Designing a nanobody against an acyl carrier protein

The binder covers a largely hydrophobic helical patch and the neighboring polar loops on the acyl carrier protein of Fructilactobacillus fructivorans. All structures and binding outcomes here are computational predictions, and none has been measured.

Target sequence: MDREIVFKKVAEITSNRFKVPVDKVTDDLNFTNDLGADFIDMAGFIVELEDEFGDVFTSENTENISDVSDLVDVIIRDTDPKSKKHISKK

Starting nanobody: QVQLVESGGGLVQAGDSLRVSCAGSGFIFSDWTLGWFRQAPGKEREFVASIDPGGNIKYADSVRGRFTISRDNAESMMYLQMNSLKPEDTAVYYCAAQNVVTDSLGRAPISFYWGQGTQVTVSS

Co-folded model of the target and the binder:
């Protein structure tokens, strides 16, 4: 799946869920620090992400996902077999 | 790898008490916010209770006064004591965990995980 397409969809979900302008959803956006998302907010967001993209949060991608860029990268890895080889962070 | 395993679910009668447990592994248990959610058939998963690393506790209004969340960091266990159970408490109960330790820029991650769930059925 193309990164721009995934980013756009993540940005739409983020904008809708947290009620922020979509142009404020940048690669560097941190959901807790920038949007004030709490535990409950994150639970709802994760459910919506899994409804859209499938079960993307596995033990193998449990690395710290801090911002939108990290999230998009995890989704691309899970939905693109060719890119799974590049997800091993060091 | 992060694992959350619920246990203690079962079939009980209205007015009974039941305690469900969550065992966590693969993460620094004391650093994470923990909680319980539940999902009845055909409904959205809903928040029940949470407890953060500082010991701050939140409850859904529907369970306040009846349910008690606790954590045992030494044993990597979280508990939900459910008293005065009602048929509307029937659901699959999920434990959840979120990494709240900030990175070098002071940003909290969005790492959020669910267990497999344990069924609680309350008959009238």
């Amino acid at each position: 799946m193309d990164r721009e397409i995934v980013f756009k969809k993540v940005a739409e979900i983020t904008s809708n869920r947290f009620k922020v302008p979509v142009d404020k959803v940048t690669d560097d956006l941190n959901f807790t620090n920038d949007l004030g998302a709490d535990f409950i907010d994150m639970a709802g967001f994760i459910v919506e992400l899994e409804d859209e993209f499938g079960d993307v949060f596995t033990s193998e991608n449990t690395e710290n996902i801090s911002d939108v860029s990290d999230l998009v990268d995890v989704i691309i890895r899970d939905t693109d077999p060719k890119s799974k080889k590049h997800i091993s962070k060091k | 790898q992060v694992q959350l395993v619920e246990s203690g679910g079962g079939l009980v009668q209205a007015g009974d008490s039941l305690r469900v447990s969550c065992a966590g592994s693969g993460f620094i248990f004391s650093d994470w916010t923990l909680g319980w959610f539940r999902q009845a058939p055909g409904k959205e998963r809903e928040f029940v209770a949470s407890i953060d690393p500082g010991g701050n506790i939140k409850y859904a209004d529907s369970v306040r006064g009846r349910f008690t969340i606790s954590r045992d960091n030494a044993e990597s266990m979280m508990y939900l004591q459910m008293n005065s159970l009602k048929p509307e408490d029937t659901a699959v109960y999920y434990c959840a965990a979120q990494n709240v330790v900030t990175d070098s820029l002071g940003r909290a991650p969005i790492s959020f995980y669910w267990g497999q769930g344990t069924q609680v059925t309350v008959s009238s």

Residues are numbered sequentially along each chain, without an antibody numbering scheme. Every mutation is in the binder, and each variant is compared with its parent, the best design so far.

Problem 1. Phenylalanine replaces Leu34 and tyrosine replaces Gly35, two CDR1 residues that graze target Phe39. How does the variant fare?

Solution. It underperforms badly in silico, and no reliable complex is predicted. Two added rings may overcrowd the area, though their effects cannot be separated here.

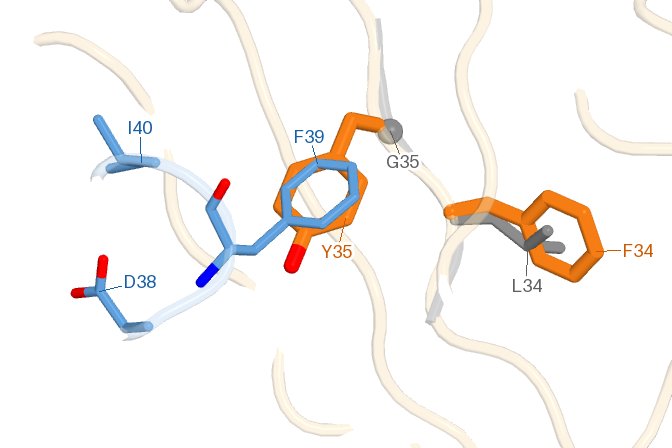
Tyr35 and Phe34, overlaid on the parent's pose near target Asp38, Phe39 and Ile40, with old side chains gray, new ones orange and target residues blue. Dashes in these pictures mark polar contacts in a single prediction; only those that persist from model to model count as bonds in the text.

Problem 2. In CDR3, Gln98 rests against target Phe39. What happens with aspartate in its place?

Solution. The modelled interaction is essentially unchanged, so the parent stays. Aspartate still reaches that ring, and small gains elsewhere, including Phe112 meeting target Met42, bring no net benefit. The glutamine amide seems dispensable.

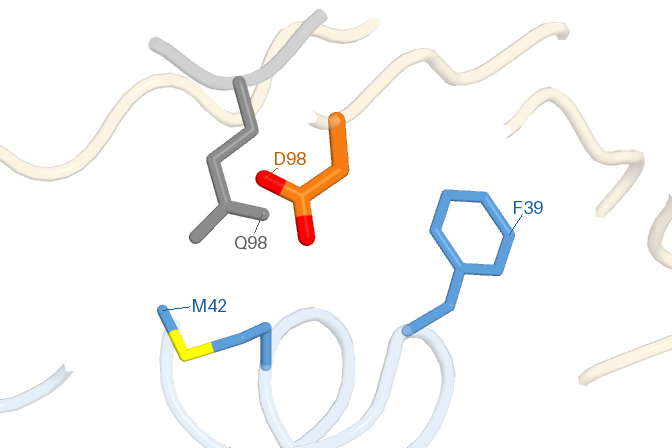
Aspartate in place of Gln98, with target Phe39 and Met42.

Problem 3. Tyr113 in CDR3 lightly brushes target Thr58 and Thr62. What does proline do here?

Solution. The mutation is computed to be unfavorable, leaving the binding arrangement uncertain. Proline removes the ring and restricts the backbone, which may distort the end of CDR3.

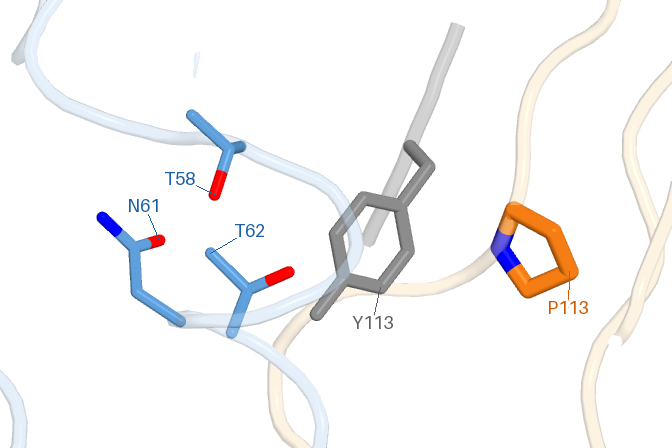
Proline in place of Tyr113, with target Thr58, Asn61 and Thr62.

Problem 4. Methionine replaces Ala97, which just reaches target Phe39, and asparagine replaces Phe112, which lies against target Phe39, Ala43 and Ile46. What follows?

Solution. The modelled interaction gets much weaker, with no dependable pose. A small polar amide is probably a poor substitute for a ring on this hydrophobic patch, although methionine may contribute.

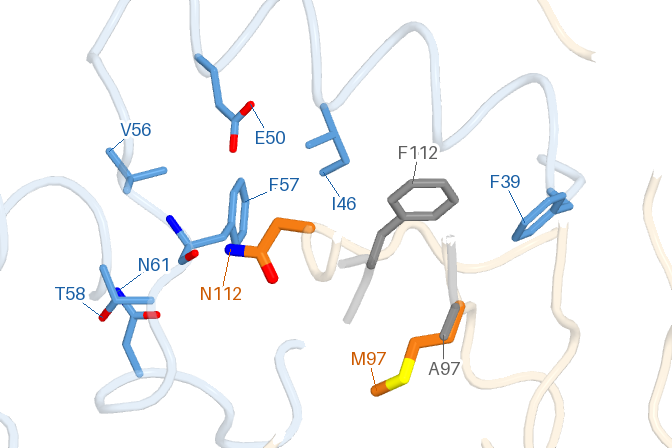
Asn112 and Met97, overlaid on the parent's pose near target residues including Phe39, Ile46 and Phe57.

Problem 5. Consider phenylalanine in place of Trp32, which has no consistent target contact, and lysine in place of Ser111, which skims target Thr62 and Glu63. What is the effect?

Solution. This variant outperforms in silico and becomes the parent. Lys111 lies along target Glu63, and Tyr113 gains a hydrogen bond to that glutamate. A positive charge plausibly suits this acidic loop, but Phe32, though still without steady contact, could help indirectly.

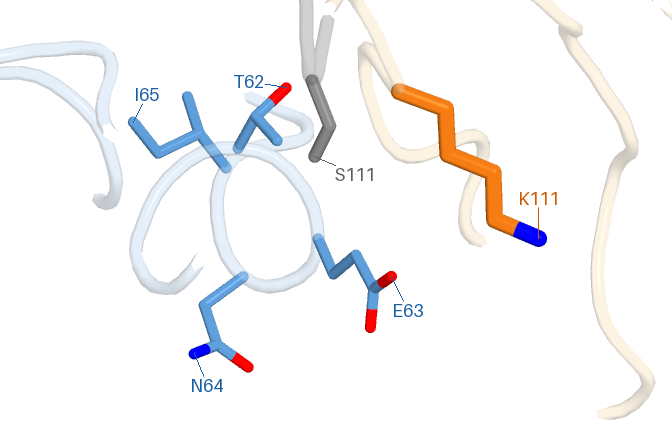
Lysine in place of Ser111, with target Thr62, Glu63, Asn64 and Ile65.

Problem 6. Pro109 in CDR3 sits against target Glu63. How does tyrosine compare?

Solution. The modelled interaction gets much stronger, and Tyr109 is carried forward. It lies against target Asn64 and Ser66, while the Ala108 backbone gains hydrogen bonds to target Asn30 and Asn33. A broad ring and a freer backbone probably seat CDR3 better, outweighing the lost salt bridge between binder Lys58 and target Asp38.

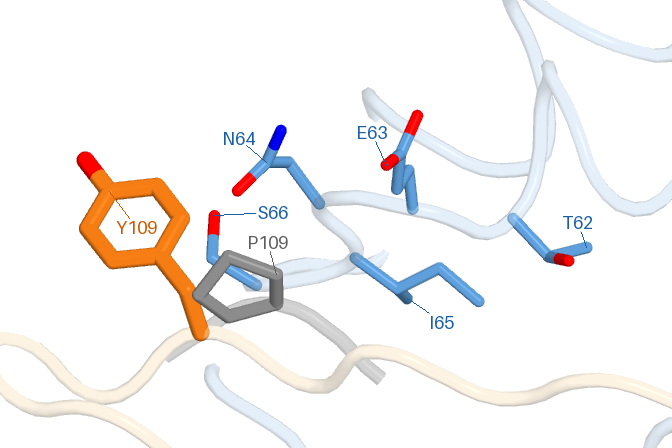
Tyrosine in place of Pro109, with the target stretch from Thr62 to Ser66.

Problem 7. Leu34 makes only glancing contact with target Phe39. What does phenylalanine do on its own?

Solution. Predicted binding holds level, and the parent stays. The ring is as marginal to the interface as leucine was. This points to Tyr35 as the likelier trouble in the first variant, although the parent has since changed.

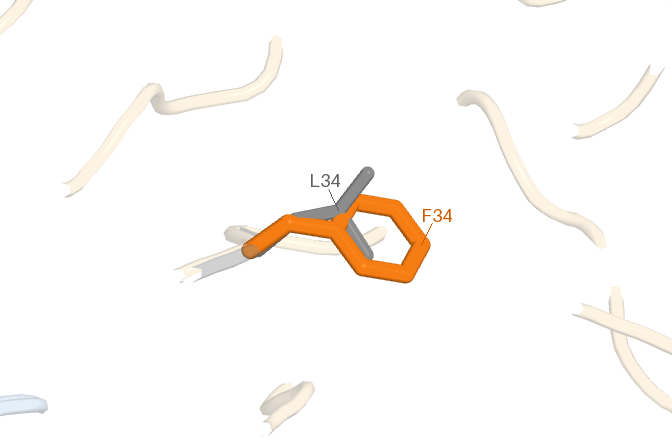
Phenylalanine in place of Leu34, with no target residue near enough to draw.

Problem 8. Histidine replaces Val100, which touches target Thr32, and isoleucine replaces Phe112, which now contacts target Phe39, Met42, Ala43 and Ile46 and hydrogen-bonds through its backbone to target Thr62. What results?

Solution. The pair is computed to be strongly unfavorable. His100 finds no steady partner, and Ile112 keeps only target Phe39 and Ala43. Hydrophobicity alone seems insufficient at 112, though the loss at 100 may also matter.

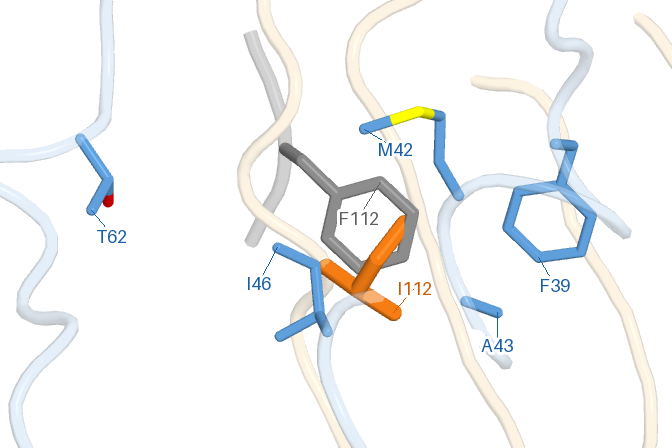
Isoleucine in place of Phe112, with target Phe39, Met42, Ala43, Ile46 and Thr62.

Problem 9. Ala96, at the base of CDR3, contacts target Phe39. What about isoleucine?

Solution. It underperforms by a wide margin in silico. Ile96 still meets target Phe39, but Phe112 loses both that residue and Met42, and binder Glu44 comes near the like charge of target Asp51. The extra bulk probably shifts the binder on the patch.

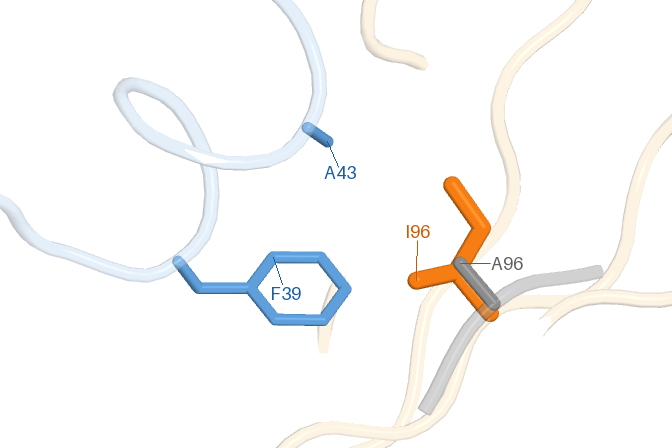
Isoleucine in place of Ala96, with target Phe39 and Ala43.

Problem 10. Histidine replaces Ser50, a CDR2 residue touching target Phe39, and serine returns in place of Lys111, which hydrogen-bonds to target Asn64 and the Glu63 backbone. How do they fare?

Solution. The modelled interaction gets stronger, making this the new parent. His50 reaches target Phe39 and Ile40. Ser111 stays against target Glu63 and bonds to the Asn64 backbone, as Ile110 now does too. Either mutation could be responsible, but a positive charge at 111 is evidently not required.

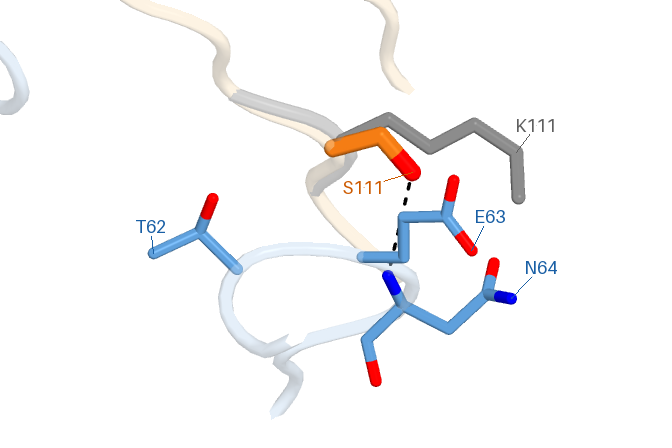
Serine in place of Lys111, with target Thr62, Glu63 and Asn64.

Problem 11. Aspartate replaces Gly35, on the fringe of target Phe39, and phenylalanine replaces Tyr113, which touches target Ser59 and hydrogen-bonds to Glu63. What is the outcome?

Solution. The variant falls far below its parent in silico. Phe113, lacking the hydroxyl, keeps only target Ser59. Asp35 has no stable contact, and Phe37, Ala96 and Phe112 all lose target Phe39. Both the missing bond and a charge near the hydrophobic center may hurt.

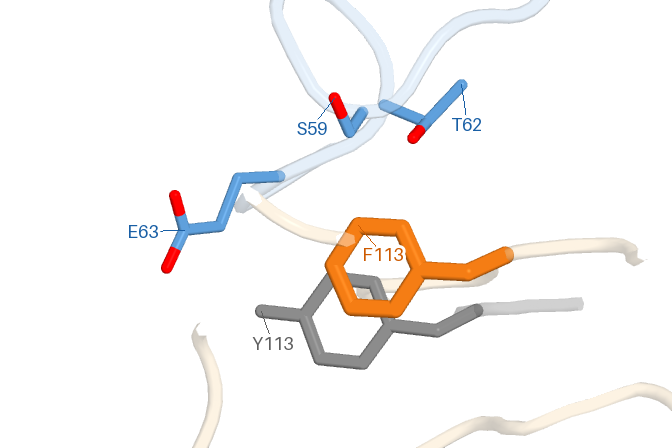
Phenylalanine in place of Tyr113, with target Ser59, Thr62 and Glu63.

Problem 12. Take phenylalanine in place of Gly106, whose backbone bonds to target Asn33, and alanine in place of Phe112, the ring on the helical patch. What happens?

Solution. The combination is computed to be highly unfavorable, and no convincing complex emerges. Alanine presumably leaves the patch uncovered, while the loop may also need glycine's flexibility at 106.

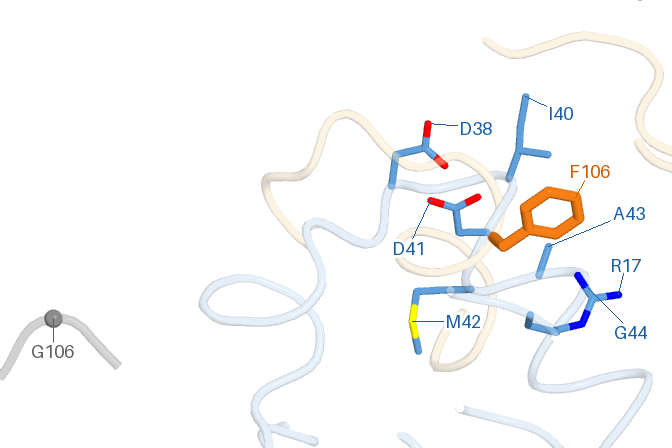
Phenylalanine in place of Gly106, overlaid on the parent's pose near target residues including Arg17, Asp38, Ile40 and Asp41.

Problem 13. Ser111 touches target Glu63 and bonds to the Asn64 backbone. How does glycine behave here?

Solution. The modelled interaction weakens sharply. Gly111 only skims target Thr62 and Glu63, and Tyr113 loses its bond to that glutamate. Since serine and lysine both serve, a hydrogen-bonding side chain probably steadies this stretch, whereas glycine loosens it.

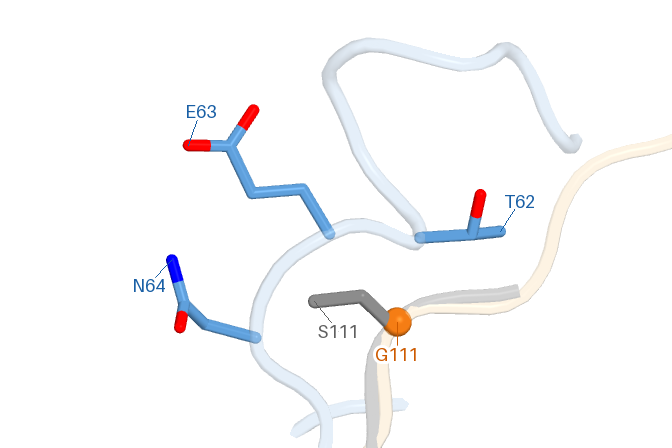
Glycine in place of Ser111, with target Thr62, Glu63 and Asn64.

Problem 14. Isoleucine replaces Thr33, which contacts target Phe39, and serine replaces His50, which contacts target Phe39 and Ile40. What is the effect?

Solution. The variant ties with its parent in silico and is not kept. Both new residues touch target Phe39, but Ser50 misses Ile40. Either both positions are tolerant or the mutations offset each other.

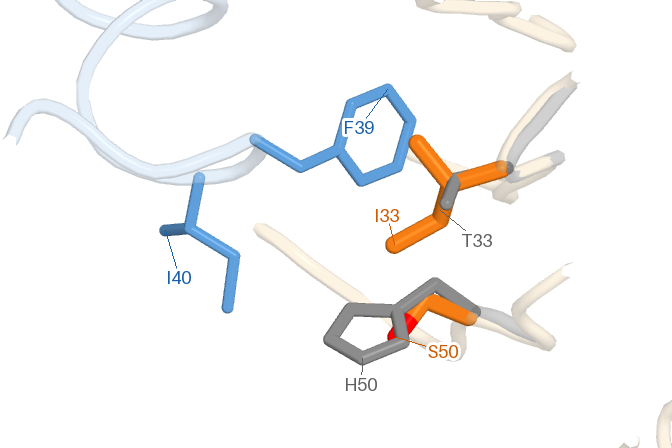
Ser50 and Ile33, with target Phe39 and Ile40.

Problem 15. Serine replaces Arg107, which leans on target Ser66, and glutamate replaces Tyr113, the partner of target Ser59 and Glu63. What follows?

Solution. Predicted binding is much weaker. Ser107 merely grazes target Asn30 and Asn33, and Glu113 retains only target Ser59. Removing a positive charge and adding a negative one probably suits this acidic target poorly.

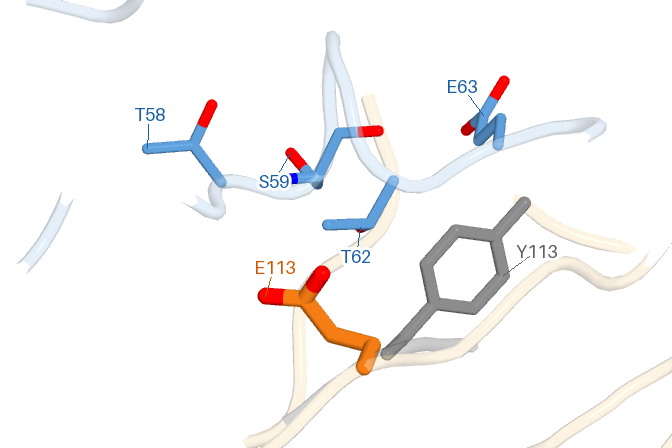
Glutamate in place of Tyr113, with target Thr58, Ser59, Thr62 and Glu63.

Problem 16. Glutamate again replaces Tyr113, beside target Ser59 and Glu63, now with threonine in place of Tyr109, which covers target Asn64 and Ser66. How does this pair do?

Solution. It underperforms heavily in silico. Thr109 touches target Asn64 and bonds to Ser66, while Glu113 bonds to target Thr62. These new bonds apparently cannot make up for two lost rings and the lost link to target Glu63.

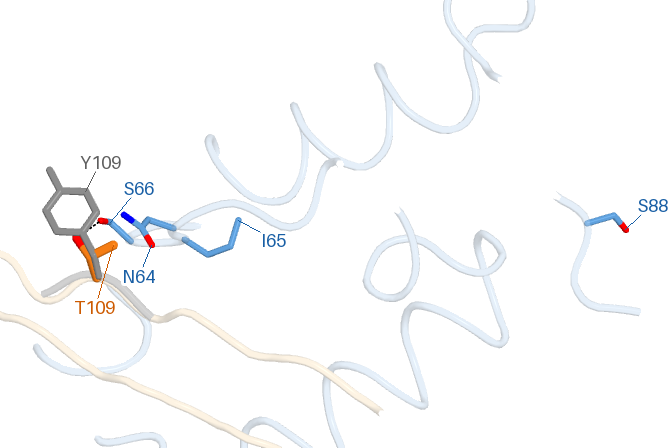
Threonine in place of Tyr109, with target Asn64, Ile65, Ser66 and Ser88.

Problem 17. Isoleucine replaces Leu34, at the edge of target Phe39, and tyrosine replaces Phe112, which spans target Phe39, Met42, Ala43 and Ile46. What results?

Solution. The mutations are computed to be unfavorable, though less so than earlier pairs involving 112. Ile34 stays peripheral. Tyr112 keeps the backbone bonds to target Thr62 but loses Ile46, and Trp114 slides from target Ala43 and Val47 to Ile46 and Phe57. The added hydroxyl may fit the hydrophobic patch poorly.

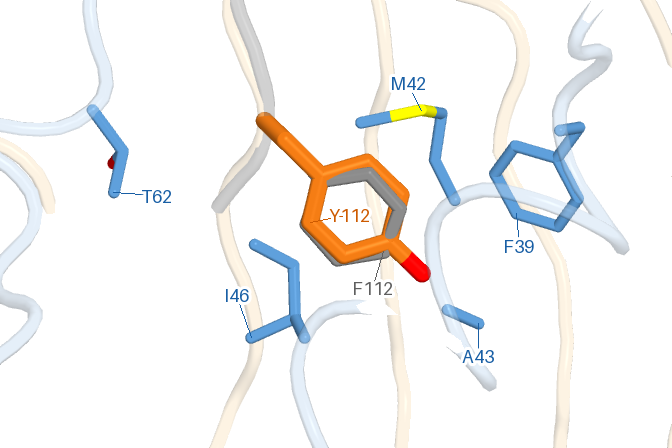
Tyrosine in place of Phe112, with target Phe39, Met42, Ala43, Ile46 and Thr62.

Problem 18. Phenylalanine replaces Ile110, which touches target Met42 and pairs backbones with Asn64 and Ile65. Proline replaces Ser111, which also bonds to target Asn64. What happens?

Solution. The modelled interaction becomes far weaker. Phe110 reaches target Phe31, Met42 and Ile65, and Pro111 touches target Glu63, but both positions lose their hydrogen bonds. Phe112 also loses its backbone pairing with target Thr62. Added hydrophobic contact seemingly cannot replace that network.

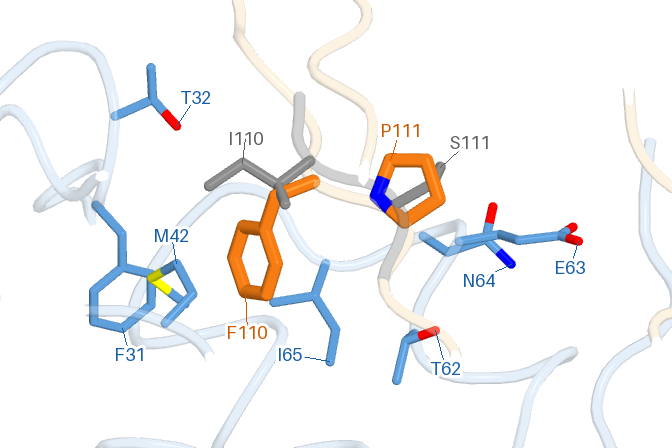
Phe110 and Pro111, with target residues including Phe31, Met42, Glu63, Asn64 and Ile65.

Problem 19. Serine replaces Gly35, which brushes target Phe39, and leucine replaces Ile110, which sits on target Met42. How does the variant compare?

Solution. It is computed to be very unfavorable. Leu110 preserves isoleucine's contacts and Ser35 now presses on target Phe39, but His50 loses target Phe39 and Ile40, and Phe112 loses target Met42. Even a small side chain at 35 may crowd the center, though leucine's different shape could contribute.

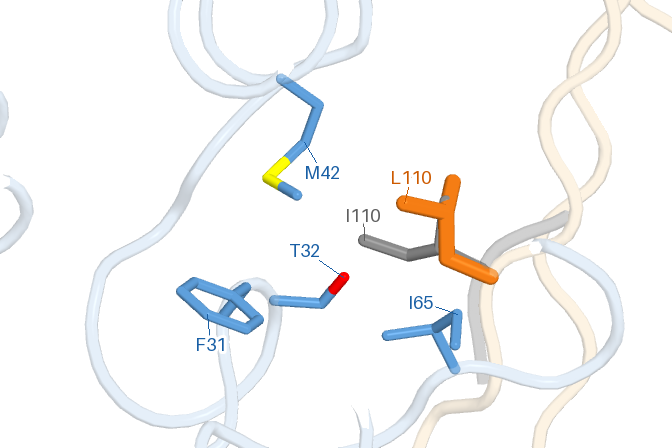
Leucine in place of Ile110, with target Phe31, Thr32, Met42 and Ile65.

The best design is the variant from Problem 10, carrying phenylalanine in place of Trp32, histidine in place of Ser50 and tyrosine in place of Pro109. It far outperforms the starting nanobody in silico, and its interface is predicted with confidence.

Final sequence: QVQLVESGGGLVQAGDSLRVSCAGSGFIFSDFTLGWFRQAPGKEREFVAHIDPGGNIKYADSVRGRFTISRDNAESMMYLQMNSLKPEDTAVYYCAAQNVVTDSLGRAYISFYWGQGTQVTVSS

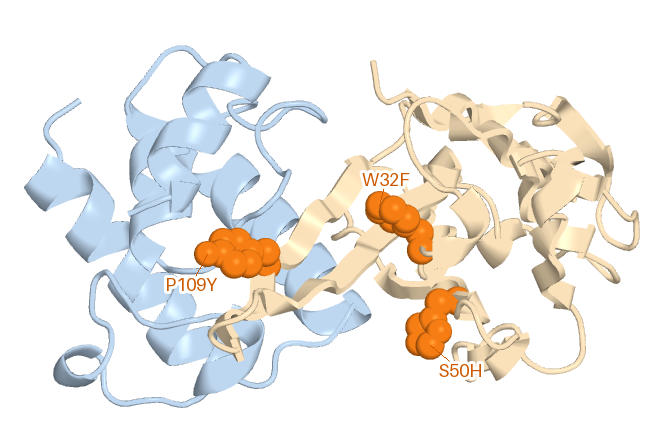
The final complex, with the target pale blue, the binder pale orange and side chains that differ from the start as orange spheres.

The predictions favor a snug fit around target Phe39 and the helical patch beside it. Binder Phe112 covers that patch, supported by framework Phe37, Phe47 and Trp114. Position 96 prefers alanine to isoleucine, and glycine looks safest at 35. Replacements at 35 and 112 always came with another mutation, so those preferences are inferred. Positions 34 and 98, and perhaps 33 and 50, allow some variation.

Along the target loop from Thr62 to Ser66, the predictions favor tyrosine at binder position 109, the clearest single gain, and backbone hydrogen bonds from Ile110 and Phe112. They also favor a hydrogen-bonding side chain at 111 and a tyrosine at 113 that reaches target Glu63. They argue against bulk near target Phe39 at 35 or 96, losing the ring at 112, glycine at 111, proline at 111 or 113 and, more tentatively, new acidic residues at 35 or 113.